# Substitutions in a nanobody against a DUF4826 family protein

The target was a DUF4826 family protein from Alteromonadales.

Target sequence: MSDSDNKKPEQMTEENRSAWVREQYQKATKYMAEKGLVVESVATEESRYVAPLVAVWKLQAMDKQSYWVISGDLPADHIPVANAVDGREALRNFSMKWQLQAQNLMANAADNTQVEFANLLVSRAEGLYQMFDNEKLWTTNAS

Starting nanobody, numbered sequentially along the chain: EVQLVESGGGVVQPGGSLRLSCVASRIPLLFITWAWYRQTPGNQRDWLATISGDHWVMYADSVKGRFTVSRDNAKNTVYLQMNSLRPEDTALYYCRDFFGTYWGQGTLVTVSS

Here is the predicted structure of the unmutated complex.
Amino acid sequence: MSDSDNKKPEQMTEENRSAWVREQYQKATKYMAEKGLVVESVATEESRYVAPLVAVWKLQAMDKQSYWVISGDLPADHIPVANAVDGREALRNFSMKWQLQAQNLMANAADNTQVEFANLLVSRAEGLYQMFDNEKLWTTNAS
Amino acid sequence: EVQLVESGGGVVQPGGSLRLSCVASRIPLLFITWAWYRQTPGNQRDWLATISGDHWVMYADSVKGRFTVSRDNAKNTVYLQMNSLRPEDTALYYCRDFFGTYWGQGTLVTVSS
Repeated sequence: MSDSDNKKPEQMTEENRSAWVREQYQKATKYMAEKGLVVESVATEESRYVAPLVAVWKLQAMDKQSYWVISGDLPADHIPVANAVDGREALRNFSMKWQLQAQNLMANAADNTQVEFANLLVSRAEGLYQMFDNEKLWTTNAS
Repeated sequence: EVQLVESGGGVVQPGGSLRLSCVASRIPLLFITWAWYRQTPGNQRDWLATISGDHWVMYADSVKGRFTVSRDNAKNTVYLQMNSLRPEDTALYYCRDFFGTYWGQGTLVTVSS
């Protein structure tokens, strides 16, 4: 446990949003490295974010496999790229995955830490589904 | 189940200050984007401020410069420092997980002479 609270609050603006995006990429690549997967490239056109909440990344690892990786104010996670056709479907996939994981954790909870993590997964899964279901987030345009 | 408890409301004169607190239980604070809202009778809840799980903050224009949001992860607590209060800031104030759907009871702030 580090002193991660030592950073002073910084107001997010349109001008500095890229700093948050870079932080999320670093979190995603660190997560992948912890899973033994060294990230080689990112498909920026297929990656999406809603600052300061969530980023979903399409990443290719050195094993030449691609993954959807999620980061933000939520636990990092990944799925094979084949599990979702795009970032929108990846959010739905993560939502369903975390709902099941939370059910399993609650059924086998040994302590309050596991209960708290299950509660987090449910909360975040519900939020991801709301984003998936919000057509305005996914309306296609040239922007 | 997740529980959020707001506190720190009260009666204050125009121009005064209050600090509201929000304590969470049964969910780890590190992964939560917290938001403050307020509500007057007959109206929807208005978003006021957000603090991310790390160090990013955002404010509604109506409170920018007067309100400051902060967090103390060791106490599992989020704060809203309200300065230069006006009568129109009178409302029931809520905190919650920005992602979440749970609402607590809120804490009442009354700004009156």

Every structure and binding outcome described here was computed, and none was measured.

## Design 1: W56->Y, V57->T

In binder CDR2, W56 lay against target E10, Q11, M12, N16, A19 and W20 and hydrogen-bonded to E23. Binder V57 touched target P9 and Q11 and paired its backbone with E10 and M12.

Replacing both was predicted to be damaging relative to the starting baseline. No reliable pose emerged, perhaps because tyrosine covers less surface than tryptophan and threonine adds polarity at a packing position.

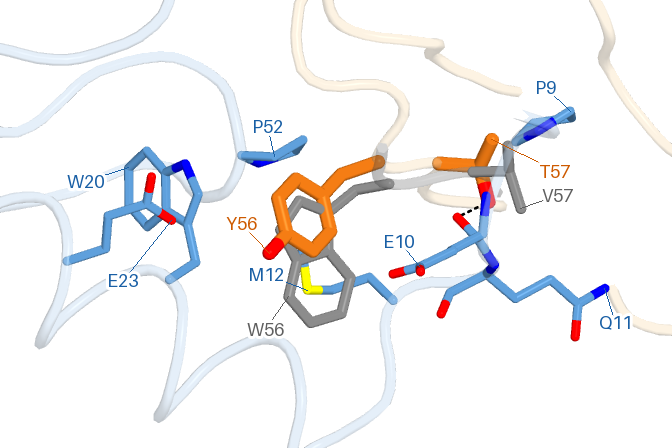
Binder W56->Y and V57->T near target E10, M12, W20 and E23, with old side chains gray, new ones orange and target residues blue. Only one of the repeated predictions is pictured each time, with dashes for its possible hydrogen bonds; some don't hold up in repeat predictions, and the text doesn't count them.

## Design 2: R26->S, F31->Y, Y59->H

In CDR1, R26 grazed target E116 and N119, while binder F31 rested on target L74, P75 and L120. CDR2 residue Y59 brushed target Q11.

The combination was predicted to be damaging, and its placement was uncertain. A tyrosine hydroxyl may suit that nonpolar patch poorly, although its effect was not isolated.

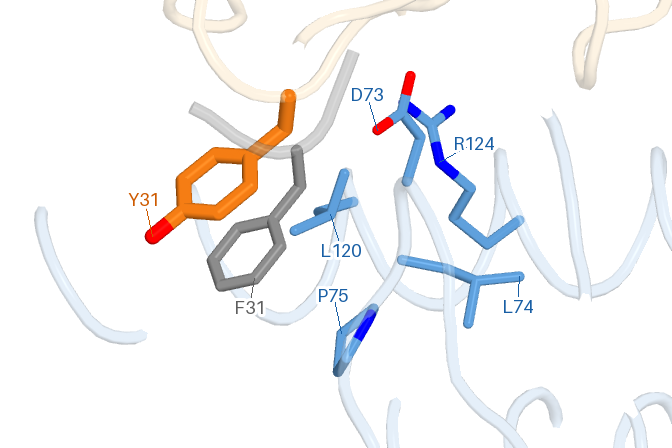
Binder F31->Y beside target L74, P75, L120 and R124.

## Design 3: F31->L, M58->E, F98->L

Besides its nonpolar contacts, binder F31 made a backbone hydrogen bond to target R124. M58 in CDR2 touched target P52, and F98 in CDR3 touched target L53.

Predicted to be strongly advantageous, this design became the baseline. The pose shifted. Binder L31 kept only target L120, and binder L98 met target P52 and L53. Binder E58 lay against target Q11 and M12, hydrogen-bonding to N16 and the T13 backbone. Binder F99 gained target L74, while binder T33 replaced G53 in making a backbone hydrogen bond to target D73. The smaller leucines may have let the loops settle as glutamate found polar partners, but no single substitution could be credited.

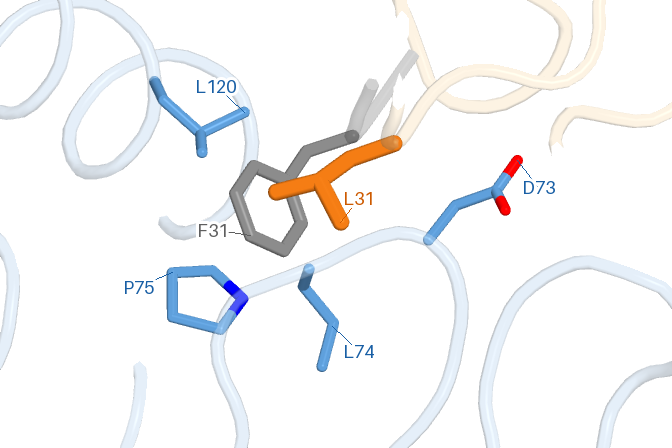
Binder F31->L beside target D73, L74, P75 and L120.

## Design 4: H55->R, F99->Q

H55 in CDR2 skimmed target N16, A19 and E23. F99 in CDR3 nestled among target L53, D73, L74, R124, G127, L128 and M131.

The pair was predicted to be severely damaging, with no dependable binding geometry. Polar glutamine probably could not replace an aromatic ring in this largely hydrophobic pocket.

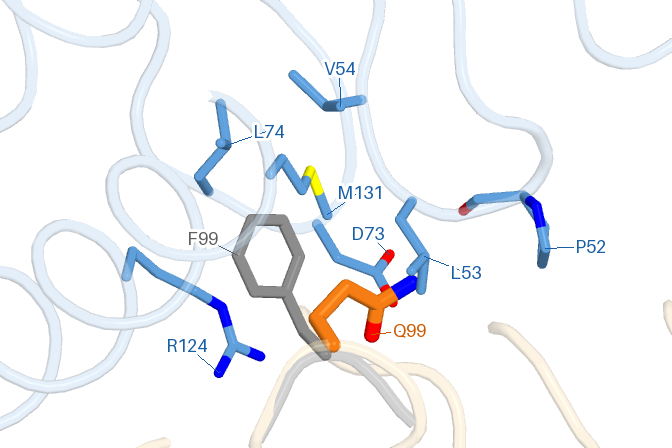
Binder F99->Q, overlaid on the baseline pose, near target L53, L74, R124 and M131.

## Design 5: P28->L, L98->E

P28 in CDR1 rested on target L120, and binder L98 on target P52 and L53.

The prediction was strongly damaging and left the pose unresolved. Charge against a nonpolar surface is usually costly, and removing proline may also have loosened CDR1.

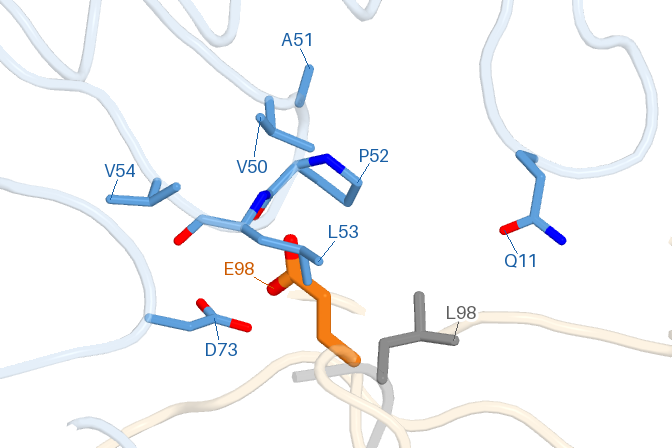
Binder L98->E, overlaid on the baseline pose, near target P52 and L53.

## Design 6: P28->L, F99->Q

This design changed binder P28, which touched target L120, and binder F99, which filled the pocket around target L53, L74 and M131.

It was predicted to be severely damaging, and the nanobody could not be placed reliably. Sharing F99->Q with design 4 suggested the lost ring as a cause, although P28->L could have contributed.

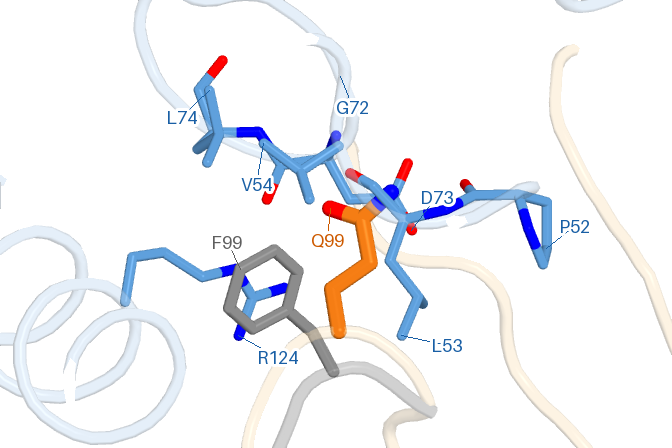
Binder F99->Q, overlaid on the baseline pose, near target L53, D73, L74 and R124.

## Design 7: D54->S, W56->T

D54 in CDR2 sat near the like charge of target E23. In this baseline, binder W56 contacted target M12 and P52.

The substitutions were predicted to be damaging. Binder S54 hydrogen-bonded to target E23, and binder T56 touched target N16. Losing the broad tryptophan surface apparently outweighed any relief from charge repulsion.

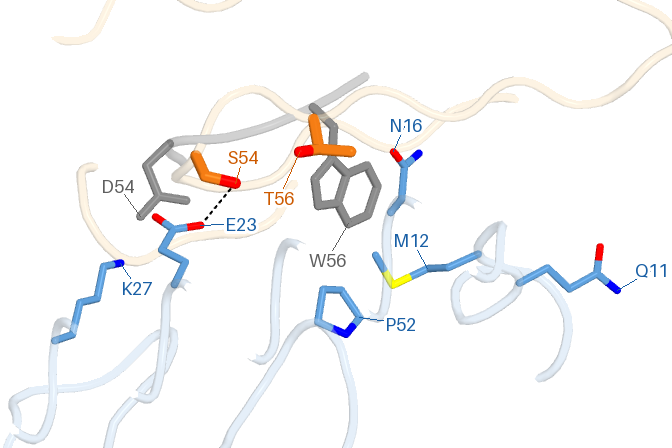
Binder D54->S and W56->T near target M12, N16, E23 and P52.

## Design 8: F99->W, Y102->N

In CDR3, F99 occupied the pocket lined by target L53, L74 and L128, while binder Y102 hydrogen-bonded to target E126.

The computed effect was damaging. Binder W99 kept the pocket contacts, adding target V54 and a hydrogen bond to D73, but binder N102 had no stable partner. The lost tyrosine bond or crowding by tryptophan might explain why the added contacts did not suffice.

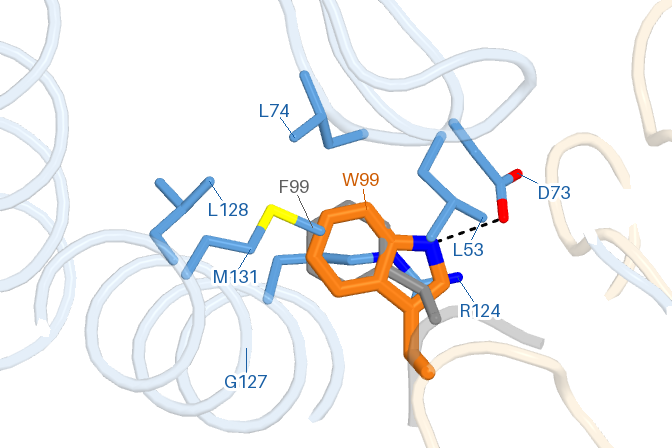
Binder F99->W among target L53, D73, L74, L128 and M131.

## Design 9: I32->D, T33->R

In CDR1, I32 lightly touched target D73 and R124. Binder T33 hydrogen-bonded to target D73 through both backbone and side chain.

This pair was predicted to be very damaging and gave no trustworthy pose. Aspartate may have repelled target D73, while arginine, despite its complementary charge, was probably too long to reproduce threonine's bonds.

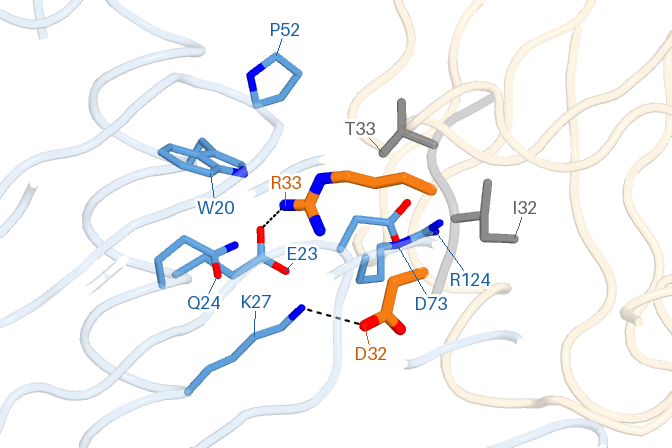
Binder I32->D and T33->R near target E23, P52, D73 and R124.

## Design 10: I27->S, L98->Y

I27 in CDR1 leaned on target L120, and binder L98 on target P52 and L53.

The design was predicted to be strongly damaging. Binder S27 made no lasting contact, whereas binder Y98 retained both neighbors. Lost hydrophobic packing on target L120 was a plausible cause, although the bulkier ring at 98 may also have fitted less well.

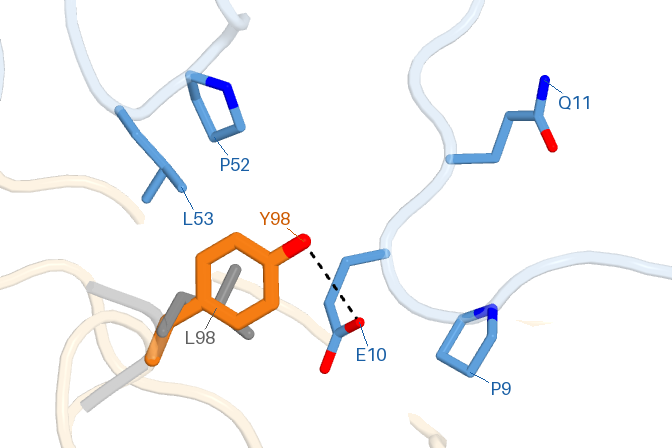
Binder L98->Y near target Q11, P52 and L53.

## Design 11: I27->T, I32->V, T33->Q

Binder I27 contacted target L120, binder I32 grazed target D73 and R124, and binder T33 hydrogen-bonded to target D73.

Together these CDR1 substitutions were predicted to be severely damaging. No clear pose resulted. Shortening the isoleucines may have reduced packing, and glutamine may have overshot threonine's partner.

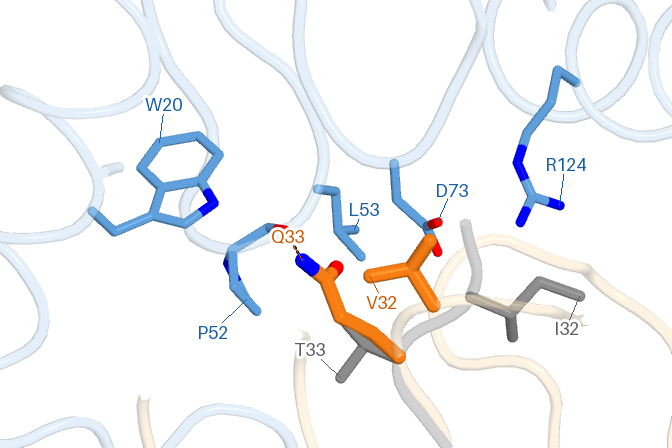
Binder I32->V and T33->Q near target P52, L53, D73 and R124.

## Design 12: E58->Q, F99->L, G100->R

Binder E58 hydrogen-bonded to target T13 and N16. In CDR3, F99 filled the hydrophobic pocket and G100 just reached target R124.

Modelling found the set strongly damaging, with an uncertain binding mode. Leucine may have underfilled the pocket, and the new arginine may have repelled target R124.

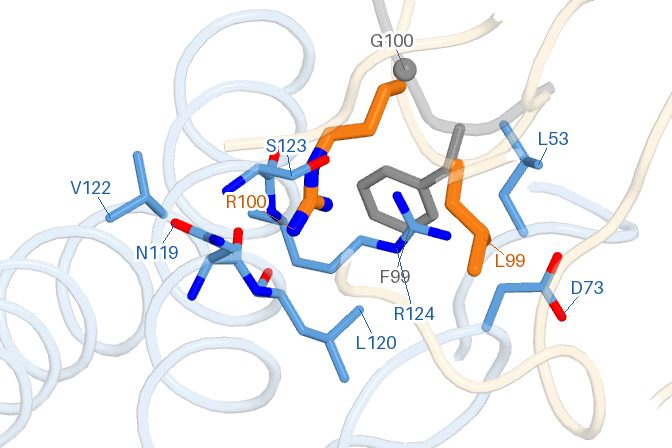
Binder F99->L and G100->R, overlaid on the baseline pose, near target L53, L120, S123 and R124.

## Design 13: L31->M, T33->E, D54->N

Binder L31 touched target L120, binder T33 hydrogen-bonded to target D73, and binder D54 lay near target E23.

The result was predicted to be very damaging, without a credible pose. Glutamate beside the acidic target D73 was a likely liability, consistent with the other designs that replaced binder T33.

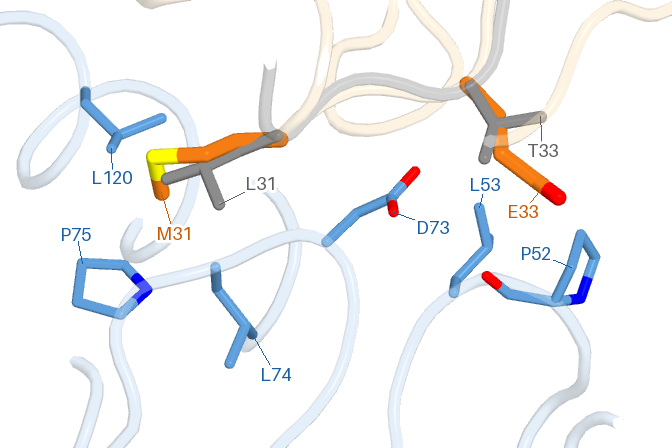
Binder L31->M and T33->E, overlaid on the baseline pose, near target D73, L74 and L120.

## Design 14: E58->T, F99->Q

Binder E58 engaged target Q11, M12, T13 and N16, while binder F99 sat among target L53, L74, L128 and M131.

These substitutions were predicted to be severely damaging and left no well-defined complex. Glutamine in the pocket was again suspect, though threonine may also have been too short to keep glutamate's hydrogen bonds.

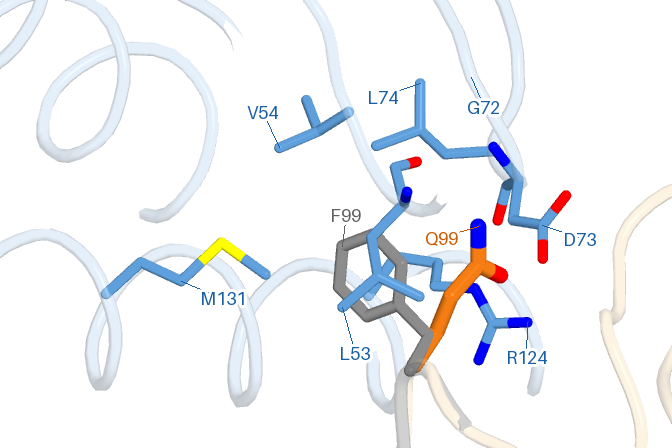
Binder F99->Q, overlaid on the baseline pose, near target L53, D73, L74 and M131.

## Design 15: I32->F, E58->W

Binder I32 made only glancing contact with target D73 and R124. Binder E58 lay against target Q11 and M12 and hydrogen-bonded to T13 and N16.

The pair was predicted to be strongly advantageous and was carried into a new baseline. The pose shifted again. Binder F32 pressed against target D73, L74 and L120, while binder W58 covered target E10 and M12 and hydrogen-bonded to the E10 backbone. Binder I27 gained target N119, binder T33 gained target P52, and binder W56 exchanged target P52 for A19. Binder D54 no longer sat close to target E23. The larger aromatic side chains probably filled underused space on separate patches, though their contributions could not be separated.

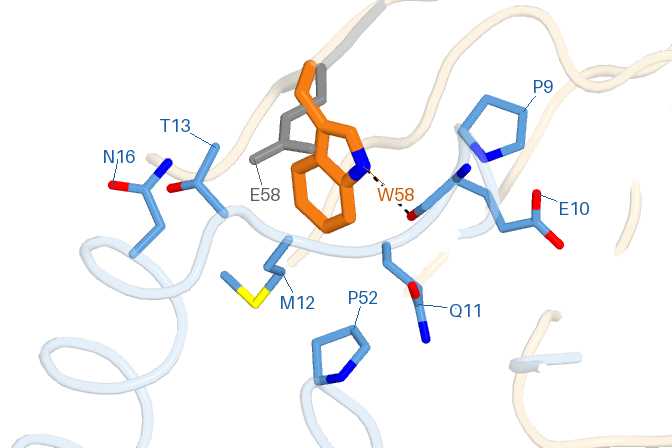
Binder E58->W near target E10, Q11, M12, T13 and N16.

## Design 16: F32->M, L98->W

In the new baseline, binder F32 contacted target D73, L74 and L120, and binder L98 touched target L53.

Changing both was predicted to be strongly damaging. Binder M32 met target R124 instead, and binder W98 still touched only target L53. Framework residue W47 lost target P9 and E10, and binder D54 again approached target E23. New backbone hydrogen bonds from binder G53 and H55 did not compensate. Losing the ring at 32 or adding bulk at 98 may have unsettled the fit.

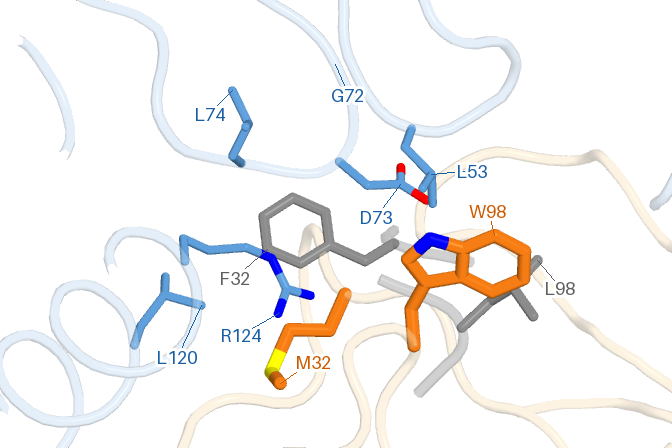
Binder F32->M and L98->W near target L53, D73, L74, L120 and R124.

## Design 17: P28->R, L98->A, F99->I

Binder P28 rested on target E116 and L120, binder L98 touched target L53, and binder F99 filled the adjoining pocket.

The predicted effect was severely damaging. Binder R28 kept only target E116, binder A98 scarcely reached target L53, and binder I99 contacted just target V54, R124 and M131. Hydrogen bonds formed from binder W56 and T101, but the one between binder H55 and target E23 disappeared. The smaller CDR3 side chains probably left hydrophobic surface poorly covered.

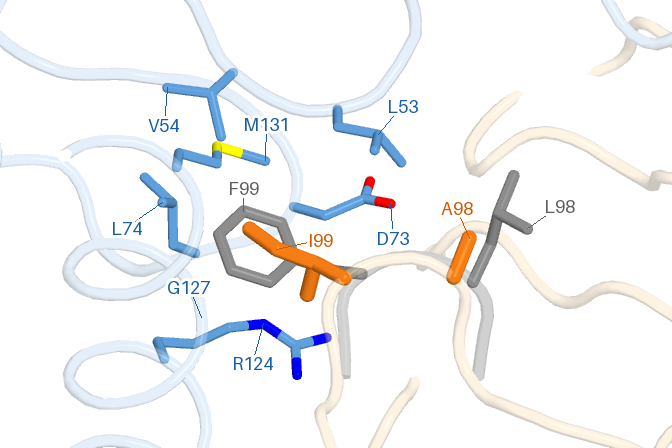
Binder L98->A and F99->I near target L53, V54, L74, R124 and M131.

## What the predictions favored

Design 15 was the best overall, carrying F31->L, I32->F, M58->W and F98->L. Relative to the start, it was predicted to be strongly advantageous.

Final sequence: EVQLVESGGGVVQPGGSLRLSCVASRIPLLLFTWAWYRQTPGNQRDWLATISGDHWVWYADSVKGRFTVSRDNAKNTVYLQMNSLRPEDTALYYCRDLFGTYWGQGTLVTVSS

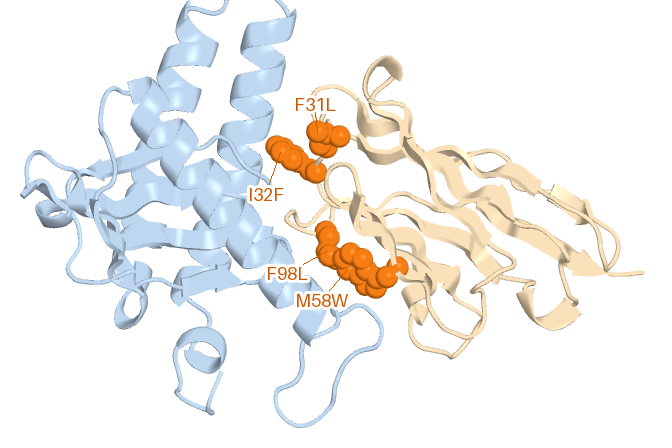
The final complex, with the target pale blue, the binder pale orange and side chains differing from the start as orange spheres.

The predictions favored hydrophobic packing around a few polar anchors, although grouped substitutions made each positional preference an inference. In CDR3, phenylalanine at 99 suited the pocket formed by target L53, L74, L128 and M131, with a medium-sized leucine at 98 alongside. Binder D97, which was never varied, formed a salt bridge with target R124.

In CDR1, nonpolar I27, P28 and aromatic F32 gathered around target L120, while the small, polar binder T33 held target D73. In CDR2, broad aromatic side chains were favored: binder W56 covered target M12 and the helix from N16 to E23, and binder W58 covered the target loop at E10 and M12.

The models argued against polar or smaller residues at binder positions 27, 56 and 99, long or charged ones at 33, charge or a large size change at 98, and loss of the proline at 28. Extra hydrogen bonds did not rescue designs that gave up central packing.